Designing a minibinder against the EndoU nuclease domain-containing protein of Aurantimicrobium

The target is a bacterial EndoU nuclease domain-containing protein from Aurantimicrobium, and the binder is a minibinder of 81 residues.

Target sequence: MGCPHVEIGATPAVDALLNLARMVFESFAHVPVTEELLRHVWEGEDDINKGGHRFGLGRVRKTEFPEEWTQEDVQRALAETLKSPQVISGRKAPYFCDREVNGVVVRVVLKEGISGLQMHAAYPLCGQGVYRNDPGGKVALPLDLYIWEE

Starting binder sequence: DMVVKTLRRLGKTMEIQYKVNKRKAIREGKSIEHIEEIDRLFREFAAKVIQAINTKSKKEQERLILEIVRIGYELKRVMAQ

Predicted structure:
Amino acid sequence: MGCPHVEIGATPAVDALLNLARMVFESFAHVPVTEELLRHVWEGEDDINKGGHRFGLGRVRKTEFPEEWTQEDVQRALAETLKSPQVISGRKAPYFCDREVNGVVVRVVLKEGISGLQMHAAYPLCGQGVYRNDPGGKVALPLDLYIWEE
Amino acid sequence: DMVVKTLRRLGKTMEIQYKVNKRKAIREGKSIEHIEEIDRLFREFAAKVIQAINTKSKKEQERLILEIVRIGYELKRVMAQ
Repeated sequence: MGCPHVEIGATPAVDALLNLARMVFESFAHVPVTEELLRHVWEGEDDINKGGHRFGLGRVRKTEFPEEWTQEDVQRALAETLKSPQVISGRKAPYFCDREVNGVVVRVVLKEGISGLQMHAAYPLCGQGVYRNDPGGKVALPLDLYIWEE
Repeated sequence: DMVVKTLRRLGKTMEIQYKVNKRKAIREGKSIEHIEEIDRLFREFAAKVIQAINTKSKKEQERLILEIVRIGYELKRVMAQ
């Protein structure tokens, strides 16, 4: 009988591992992508050093999401990165969750608040159409700049 | 190897949750015995994850995985108390 949740190479042990992992990984999935944080990421704050990764904002030393990305695309990418991070790093807060989404490596930064982990920031690290606003001009940050941990 | 990648990500994620939940338990005034149980379970979990990543025997790896799963659910249960 073909079961839609059975995977290649799945033994009872591997199935059990994947079920535990799903439960454990979803603990980040419940970290909310609030409208306030999404606005911080997309449009930034009055302080030019805080957020603002929308294409065209030109904030110095900030990366920008690709021109074709919408705010909704960013929201989905942040949620996906929290739900299924490819790299999780940090010895103590802040923690980083990184995932490649549609050719862009997205980083979500988690801080420890009173009630547990919450989003502090998010931005593109590199990828197709990703630039950083250096004082001398925009610098392309192609996808292969990201060094995947072994 | 998908299993090893899953084990590494699981170990790191549980480590973060352990640290956050241990600090929360201390702030909430949970008993010393409760904190020590969280510590003991996490240490056992982490040690088995490392062993499972490093073993070359598939049979031994699957045995370790079953133990990891049992301890992992127990650790999650205790941290949620």

Every structure and every binding result described here was computed, not measured in a laboratory.

The first candidate carried the mutation T13A, in the binder's first helix. Thr13 had packed against Val24, Phe25 and Phe28, all on a helix of the target. The candidate is predicted to bind better than the starting design, and it became the current lead. Ala13 kept its contacts with Phe25 and Phe28 but lost Val24, and the binder's neighboring Lys12 no longer packed on the target's Ser89. A likely reason for the gain is that a small, nonpolar side chain suits the two phenylalanines better than threonine with its polar hydroxyl.

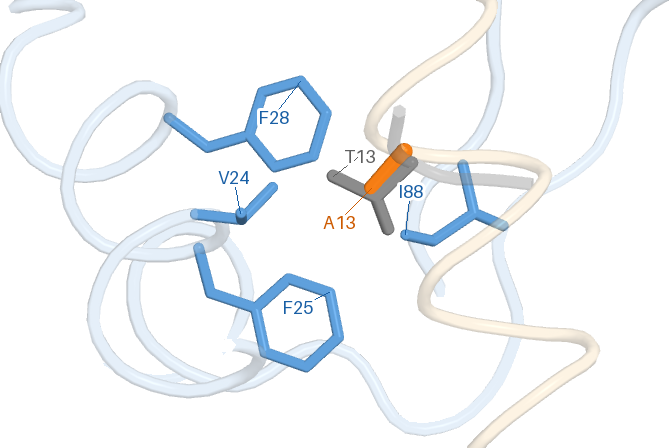
Close-up of T13A with the target's Val24, Phe25, Phe28 and Ile88; the old side chain is gray, the new one orange and the target's residues blue. Each close-up shows one of several predicted models, with close polar atoms joined by dashes; some don't hold up in repeat predictions, and the text doesn't count them.

Next came R8K, also in the first helix. Arg8 had formed a salt bridge with Glu150, in a loop of the target. Predicted binding was unchanged, so the current lead stayed as it was. Lys8 still packed against Glu150, though without a modelled salt bridge. Both side chains are long and positively charged, which probably explains why the swap mattered so little.

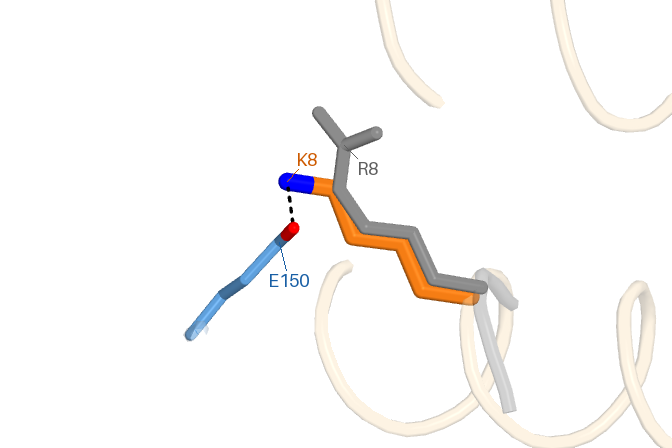
Close-up of R8K beside the target's Glu150.

The third candidate paired I16T with Q17E. In the current lead, Ile16 packed on the target's Phe28, Tyr95 and Leu117, a helix residue and two strand residues. Gln17 made side-chain hydrogen bonds with Ser27 and with the backbone of Val24. The pair is predicted to bind far worse and was not kept. Neither new residue could be placed with confidence at the interface. Threonine is smaller and more polar than isoleucine, and glutamate adds a negative charge; either change could have done the harm, and this candidate cannot separate them.

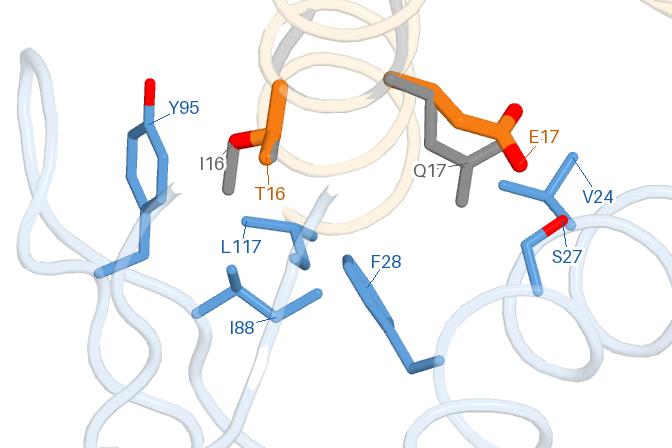
Close-up of I16T and Q17E, with the variant laid onto the earlier design's pose, near the target's Val24, Ser27, Phe28, Ile88, Tyr95 and Leu117.

K12P and R23K were then tried together. Lys12 packed on Ile88, in a target strand, and its side chain hydrogen-bonded with the backbone of Gly90 in the loop beyond. Arg23 packed on Glu112 and formed a salt bridge with it. By the score the candidate was level with the current lead, which was retained. Pro12 kept the Ile88 contact but lost the hydrogen bond, while Lys23 preserved the salt bridge, as its matching charge would allow. Elsewhere, the binder's Glu62 lost its hydrogen bond to Thr11 and its packing on Ala13 of the target. Proline often disturbs a helix, yet no clear cost was predicted here.

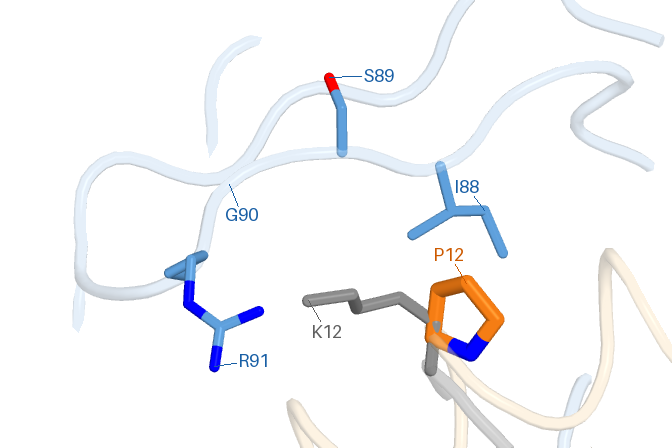
Close-up of K12P with the target's Ile88, Ser89, Gly90 and Arg91.

I65W changed the binder's third helix, where Ile65 packed on the target's Ala13 and Leu17. Predicted binding was about the same, and the current lead was unaltered. Trp65 held on to Leu17 but not Ala13, and the whole pose shifted. The binder's Met2 and Thr6 now reached Leu18 and its Leu10 reached Phe25, while Thr6 and Leu7 let go of Leu17 and Arg9 let go of Phe25. The much larger tryptophan may have forced this rearrangement, in which contacts were traded rather than simply added.

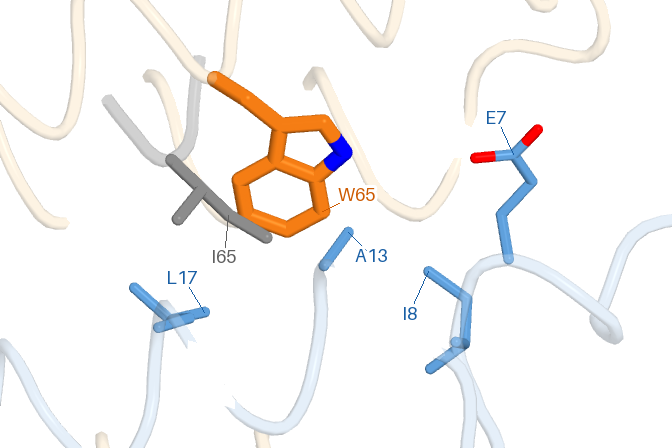
Close-up of I65W, with the old binder laid onto the new pose, near the target's Glu7, Ile8, Ala13 and Leu17.

The next candidate joined R9W to A13L, both in the first helix. Arg9 packed on Phe25 and Gln86 and made a side-chain hydrogen bond with the backbone of Pro85; Ala13 rested on Phe25 and Phe28. Together the mutations underperformed the current lead in silico and were dropped. Trp9 touched Ala21 and Phe25 but gave up the hydrogen bond. Leu13 reached more of the target, adding Val24 and Ile88, and Lys12 regained Ser89. More contacts did not bring better predicted binding. Tryptophan cannot replace arginine's charge, and leucine may be too bulky where alanine had fitted, but the two effects were not separated.

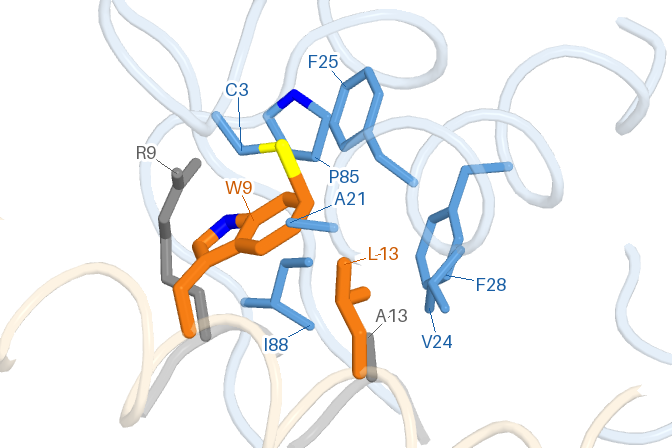
Close-up of R9W and A13L with the target's Cys3, Ala21, Val24, Phe25, Phe28, Pro85 and Ile88.

K12E tested the lysine position alone. As before, Lys12 packed on Ile88 and hydrogen-bonded through its side chain with the backbone of Gly90. The mutation is predicted to diminish binding, so lysine remained. Glu12 only grazed Ile88 and had no modelled hydrogen bond with Gly90. Pro12 had also lacked that bond, in a candidate that held level, so the weakened packing on Ile88 is perhaps the more telling loss.

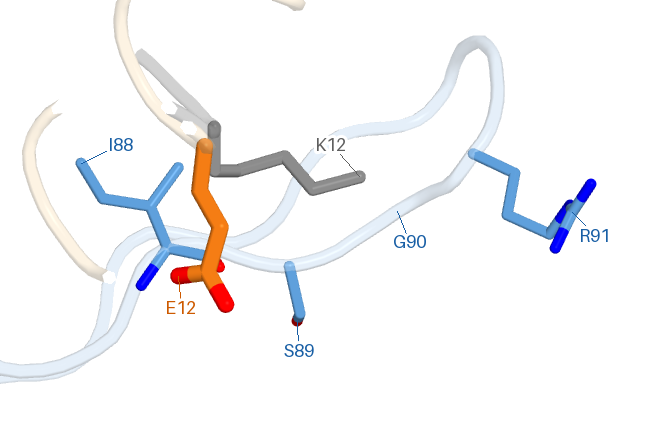
Close-up of K12E with the target's Ile88, Ser89, Gly90 and Arg91.

F45T moved to the binder's second helix, where Phe45 made only marginal contact with the target's Leu20. The candidate neither outperformed nor underperformed the current lead, which was kept. Thr45 had no lasting contact with the target, while the binder's Met14 gained packing on Val24. Since the phenylalanine had touched so little, there was probably little direct contact to lose.

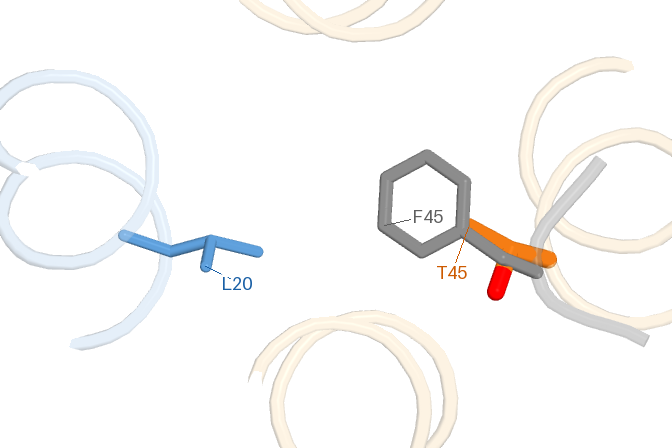
Close-up of F45T beside the target's Leu20.

F45L put a different residue at the same position, again replacing a phenylalanine that hardly reached Leu20. This candidate is inferior by the score, and by a wide margin, so Phe45 stayed. Leu45 brushed against Ala21 and Phe25, and the pose shifted. Val3 moved from Val14 to Leu18, Met14 packed on Phe25 and Lys24 met Ser115, but Thr6 and Leu7 lost the target's Leu17. The contacts do not explain why leucine did so much worse than threonine.

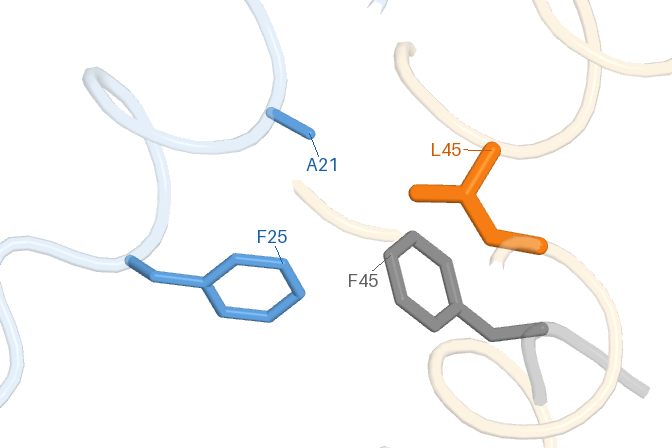
Close-up of F45L, with the old binder laid onto the new pose, near the target's Ala21 and Phe25.

R9K and K76M were combined next. Arg9 packed on Phe25 and Gln86 and hydrogen-bonded through its side chain with the backbone of Pro85. Lys76, in the third helix, packed on Met23 and Val24 and hydrogen-bonded with Ser27. The candidate is superior by the score and became the current lead, with both mutations carried forward. Lys9 kept Phe25 and the Pro85 hydrogen bond, exchanging Gln86 for Ile88. Met76 kept its two packing partners but lost the bond to Ser27; Gln17 also lost its bond with the backbone of Val24, while Lys5 gained packing on Glu150. Uncharged methionine plausibly suits Met23 and Val24, though the gain belongs to the pair and cannot be assigned.

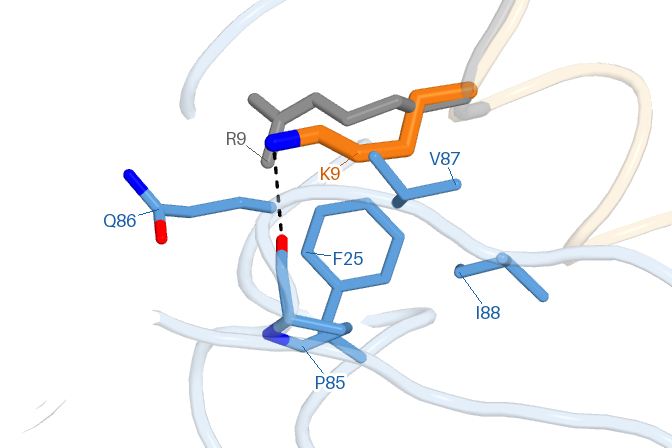
Close-up of R9K with the target's Phe25, Pro85, Gln86, Val87 and Ile88.

Three mutations followed: A13V, I16T and Y73K. Ala13 touched Phe25 and Phe28, Ile16 packed on Phe28, Tyr95 and Leu117, and Tyr73 of the third helix packed on Leu20 and Met23. Predicted binding was greatly reduced, and none of the three was retained. Val13 added contacts with Val24 and Ile88. Thr16 picked up Ile88 but lost Leu117, and Lys73 only skimmed its old partners. Contacts from Lys5 to Glu150, and from Lys9 and Lys12 to Ile88, also disappeared. Putting a charged lysine beside Leu20 and Met23 is a plausible part of the problem, but the blame remains shared.

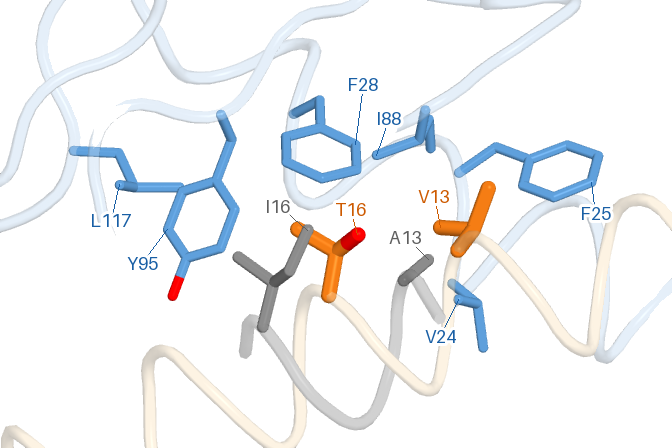
Close-up of A13V and I16T with the target's Val24, Phe25, Phe28, Ile88, Tyr95 and Leu117.

K5R was a single change near the start of the first helix, where Lys5 packed on Glu150. It is predicted to bind about as well as the current lead, so lysine was left in place. Arg5 shifted to a faint contact with Glu149, the acidic residue next door. Keeping a positive charge close to this acidic stretch may be why the computed result hardly moved.

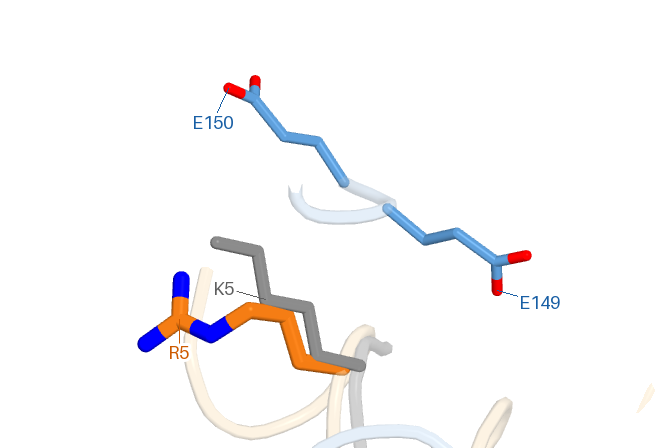
Close-up of K5R near the target's Glu149 and Glu150.

Q17L came next. Gln17 now packed on Phe28 and hydrogen-bonded with Ser27. The mutation is predicted to boost binding, and Leu17 entered the current lead. The new leucine packed on both Ser27 and Phe28 without the hydrogen bond, while the binder's Val69 lost its contact with the target's own Leu17. A nonpolar side chain probably suits the face of Phe28 better than glutamine's polar amide, enough to outweigh the lost bond.

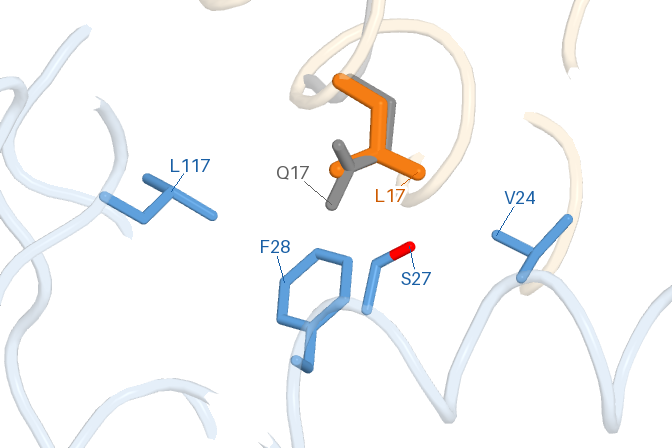
Close-up of Q17L with the target's Val24, Ser27, Phe28 and Leu117.

The following candidate combined T6Y, E62D and Y73V. Thr6 packed on the target's Leu17. Glu62 hydrogen-bonded with Thr11 and packed on Thr11 and Ala13, and Tyr73 packed on Leu20 and Met23. The trio outperforms its predecessor in silico, and all three mutations were carried forward. Tyr6 covered Leu17, Leu18 and Ala21, whereas Asp62 kept only Ala13 and Val73 barely met Leu20 and Met23. The binder's Leu10 also gained the target's Leu17, its Leu17 gained Val24, and Arg27 gained a side-chain hydrogen bond with the backbone of Gly113. Tyrosine's larger aromatic surface is a reasonable source of the benefit, but no candidate tested it alone.

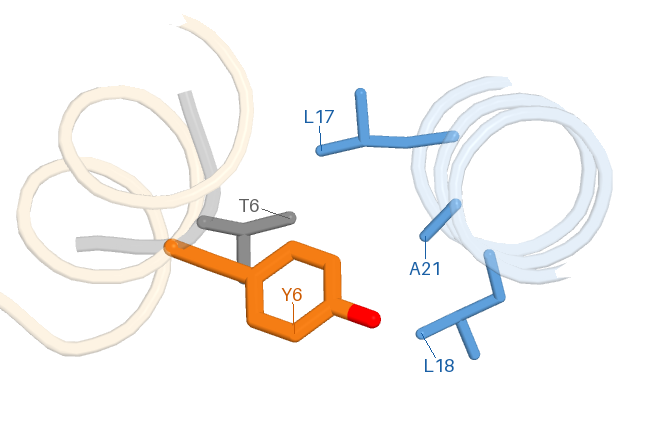
Close-up of T6Y with the target's Leu17, Leu18 and Ala21.

I16V then trimmed the isoleucine that packed on Phe28, Tyr95 and Leu117. Predicted binding was essentially unchanged, and Ile16 remained. Val16 preserved all three contacts, although Lys9 lost its packing on Ile88. Valine is only slightly smaller and just as nonpolar, which likely accounts for the close match.

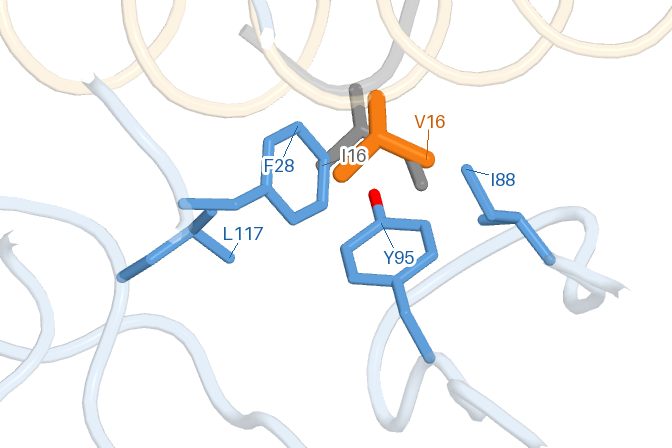
Close-up of I16V with the target's Phe28, Ile88, Tyr95 and Leu117.

A13V, L17M and H34I were tried as a group. Ala13 packed on Phe25 and Phe28, and the binder's Leu17 on Val24, Ser27 and Phe28; His34, in the second helix, had no steady contact with the target. The candidate is predicted to bind far worse, and the current lead was preserved. Val13 gained Val24, but Met17 lost it, and Ile34 still touched nothing steadily. Asp62 gained a hydrogen bond to Thr11, while Tyr6 and Leu10 lost the target's Leu17 and Ile16 lost Phe28. The bulkier valine may have crowded the helix contact, though the fall cannot be pinned on any one mutation.

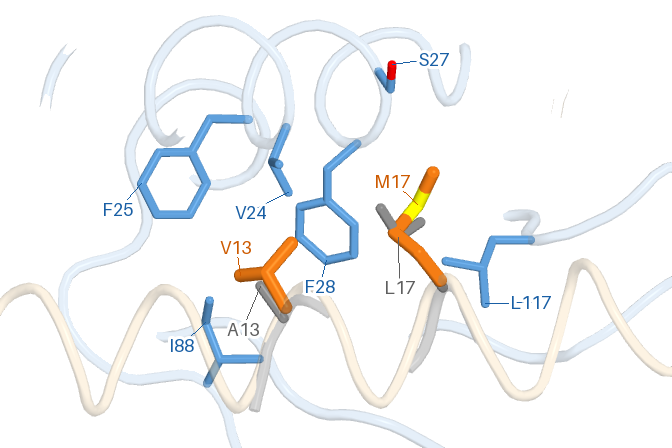
Close-up of A13V and L17M with the target's Val24, Phe25, Ser27, Phe28, Ile88 and Leu117.

L17E changed only the leucine that packed on Val24, Ser27 and Phe28. Predicted binding was much reduced, so Leu17 was kept. Glu17 could not be placed reliably against the target. A negative charge is a poor match for the nonpolar surfaces of Val24 and Phe28, and here no second mutation clouds the comparison.

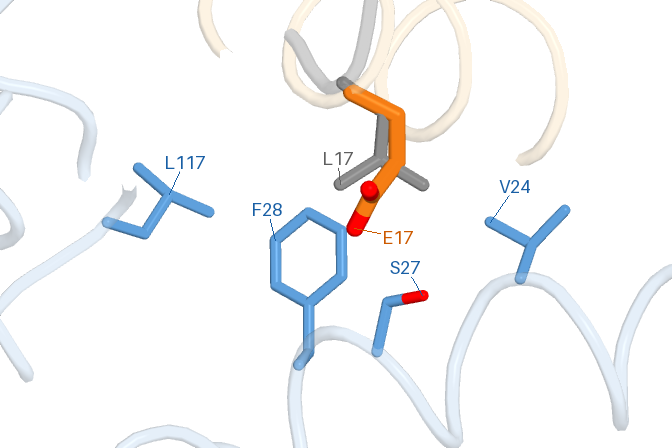
Close-up of L17E, with the variant laid onto the earlier design's pose, near the target's Val24, Ser27, Phe28 and Leu117.

I16G removed the side chain that had met Phe28, Tyr95 and Leu117. The candidate is far inferior by the score and was set aside. Gly16 had no dependable contact with the target. Glycine offers no side chain to fill this site, and it also tends to loosen a helix, so either effect may have contributed.

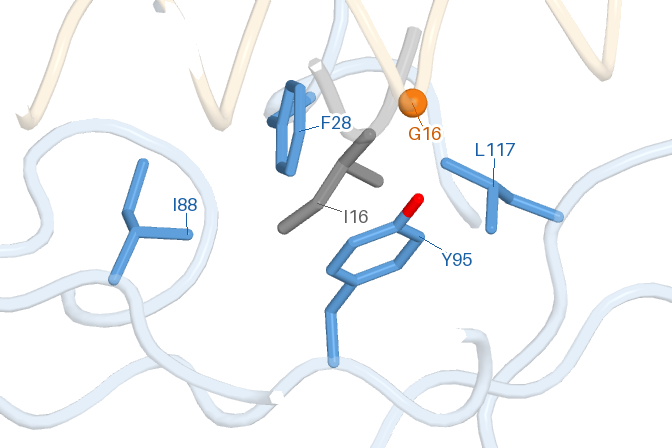
Close-up of I16G with the target's Phe28, Ile88, Tyr95 and Leu117.

L7M altered a first-helix leucine that packed on the target's Leu17. It is predicted to bind about as well as the current lead, which stood. Met7 made the same contact, and the similar size and nonpolar character of the two side chains probably explain the tie.

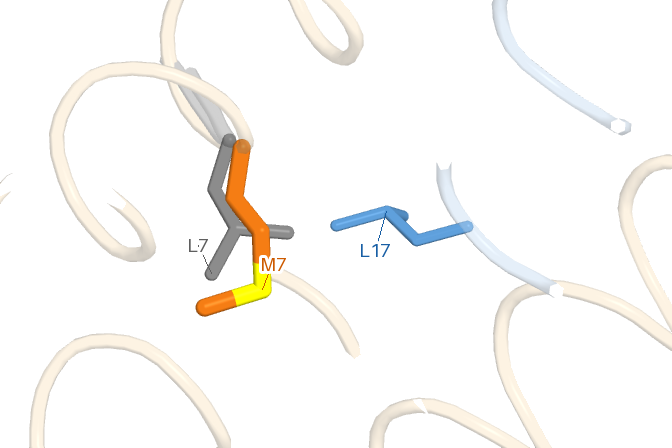
Close-up of L7M beside the target's Leu17.

The overall best was therefore the candidate that introduced T6Y, E62D and Y73V, built on the earlier T13A, R9K, K76M and Q17L. It is predicted to bind far better than the starting design.

Final binder sequence: DMVVKYLRKLGKAMEILYKVNKRKAIREGKSIEHIEEIDRLFREFAAKVIQAINTKSKKEQDRLILEIVRIGVELMRVMAQ

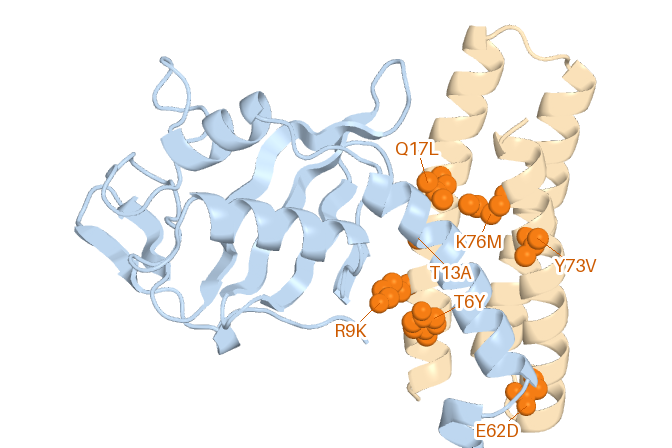
The whole final complex, with the target in pale blue, the binder in pale orange and the side chains that differ from the start as orange spheres.

For this target, the predictions favor a first helix that carries most of the interface. Position 16 wants a branched nonpolar side chain facing Phe28, Tyr95 and Leu117: isoleucine and valine were equivalent, glycine alone was far worse, and threonine appeared only in failing combinations. Position 17 favors leucine against Val24 and Phe28. Glutamate there was strongly unfavorable by itself, while methionine's poor showing came in a group. Position 13 favors alanine; leucine and valine gained contacts, but every candidate carrying them did worse alongside other mutations, so the case against bulk is suggestive rather than settled.

Around this core, position 12 should keep its packing on Ile88 and avoid glutamate. Lysine at position 9 keeps a hydrogen bond with the backbone of Pro85, and methionine at 76 packs on Met23 and Val24, but their benefit was seen only jointly. Tyrosine at position 6 is attractive for covering Leu17, Leu18 and Ala21, with the same caution. Position 7 accepts leucine or methionine. Positive charge suits positions 5 and 8 near Glu150, and position 23 beside Glu112, where lysine for arginine caused no clear loss in a pair.

The third helix supports the interface through Ala13, Ala16, Leu17 and Leu20. At position 65 isoleucine and tryptophan were level, and at 73 lysine is best avoided, although it failed only in company. Position 45 deserves care: threonine was tolerated and leucine was not, for reasons the contacts leave open. The broad lesson is that more contacts do not guarantee better predicted binding; a nonpolar side chain of suitable size at the center, with positive charges near the acidic edges, is what the predictions favor.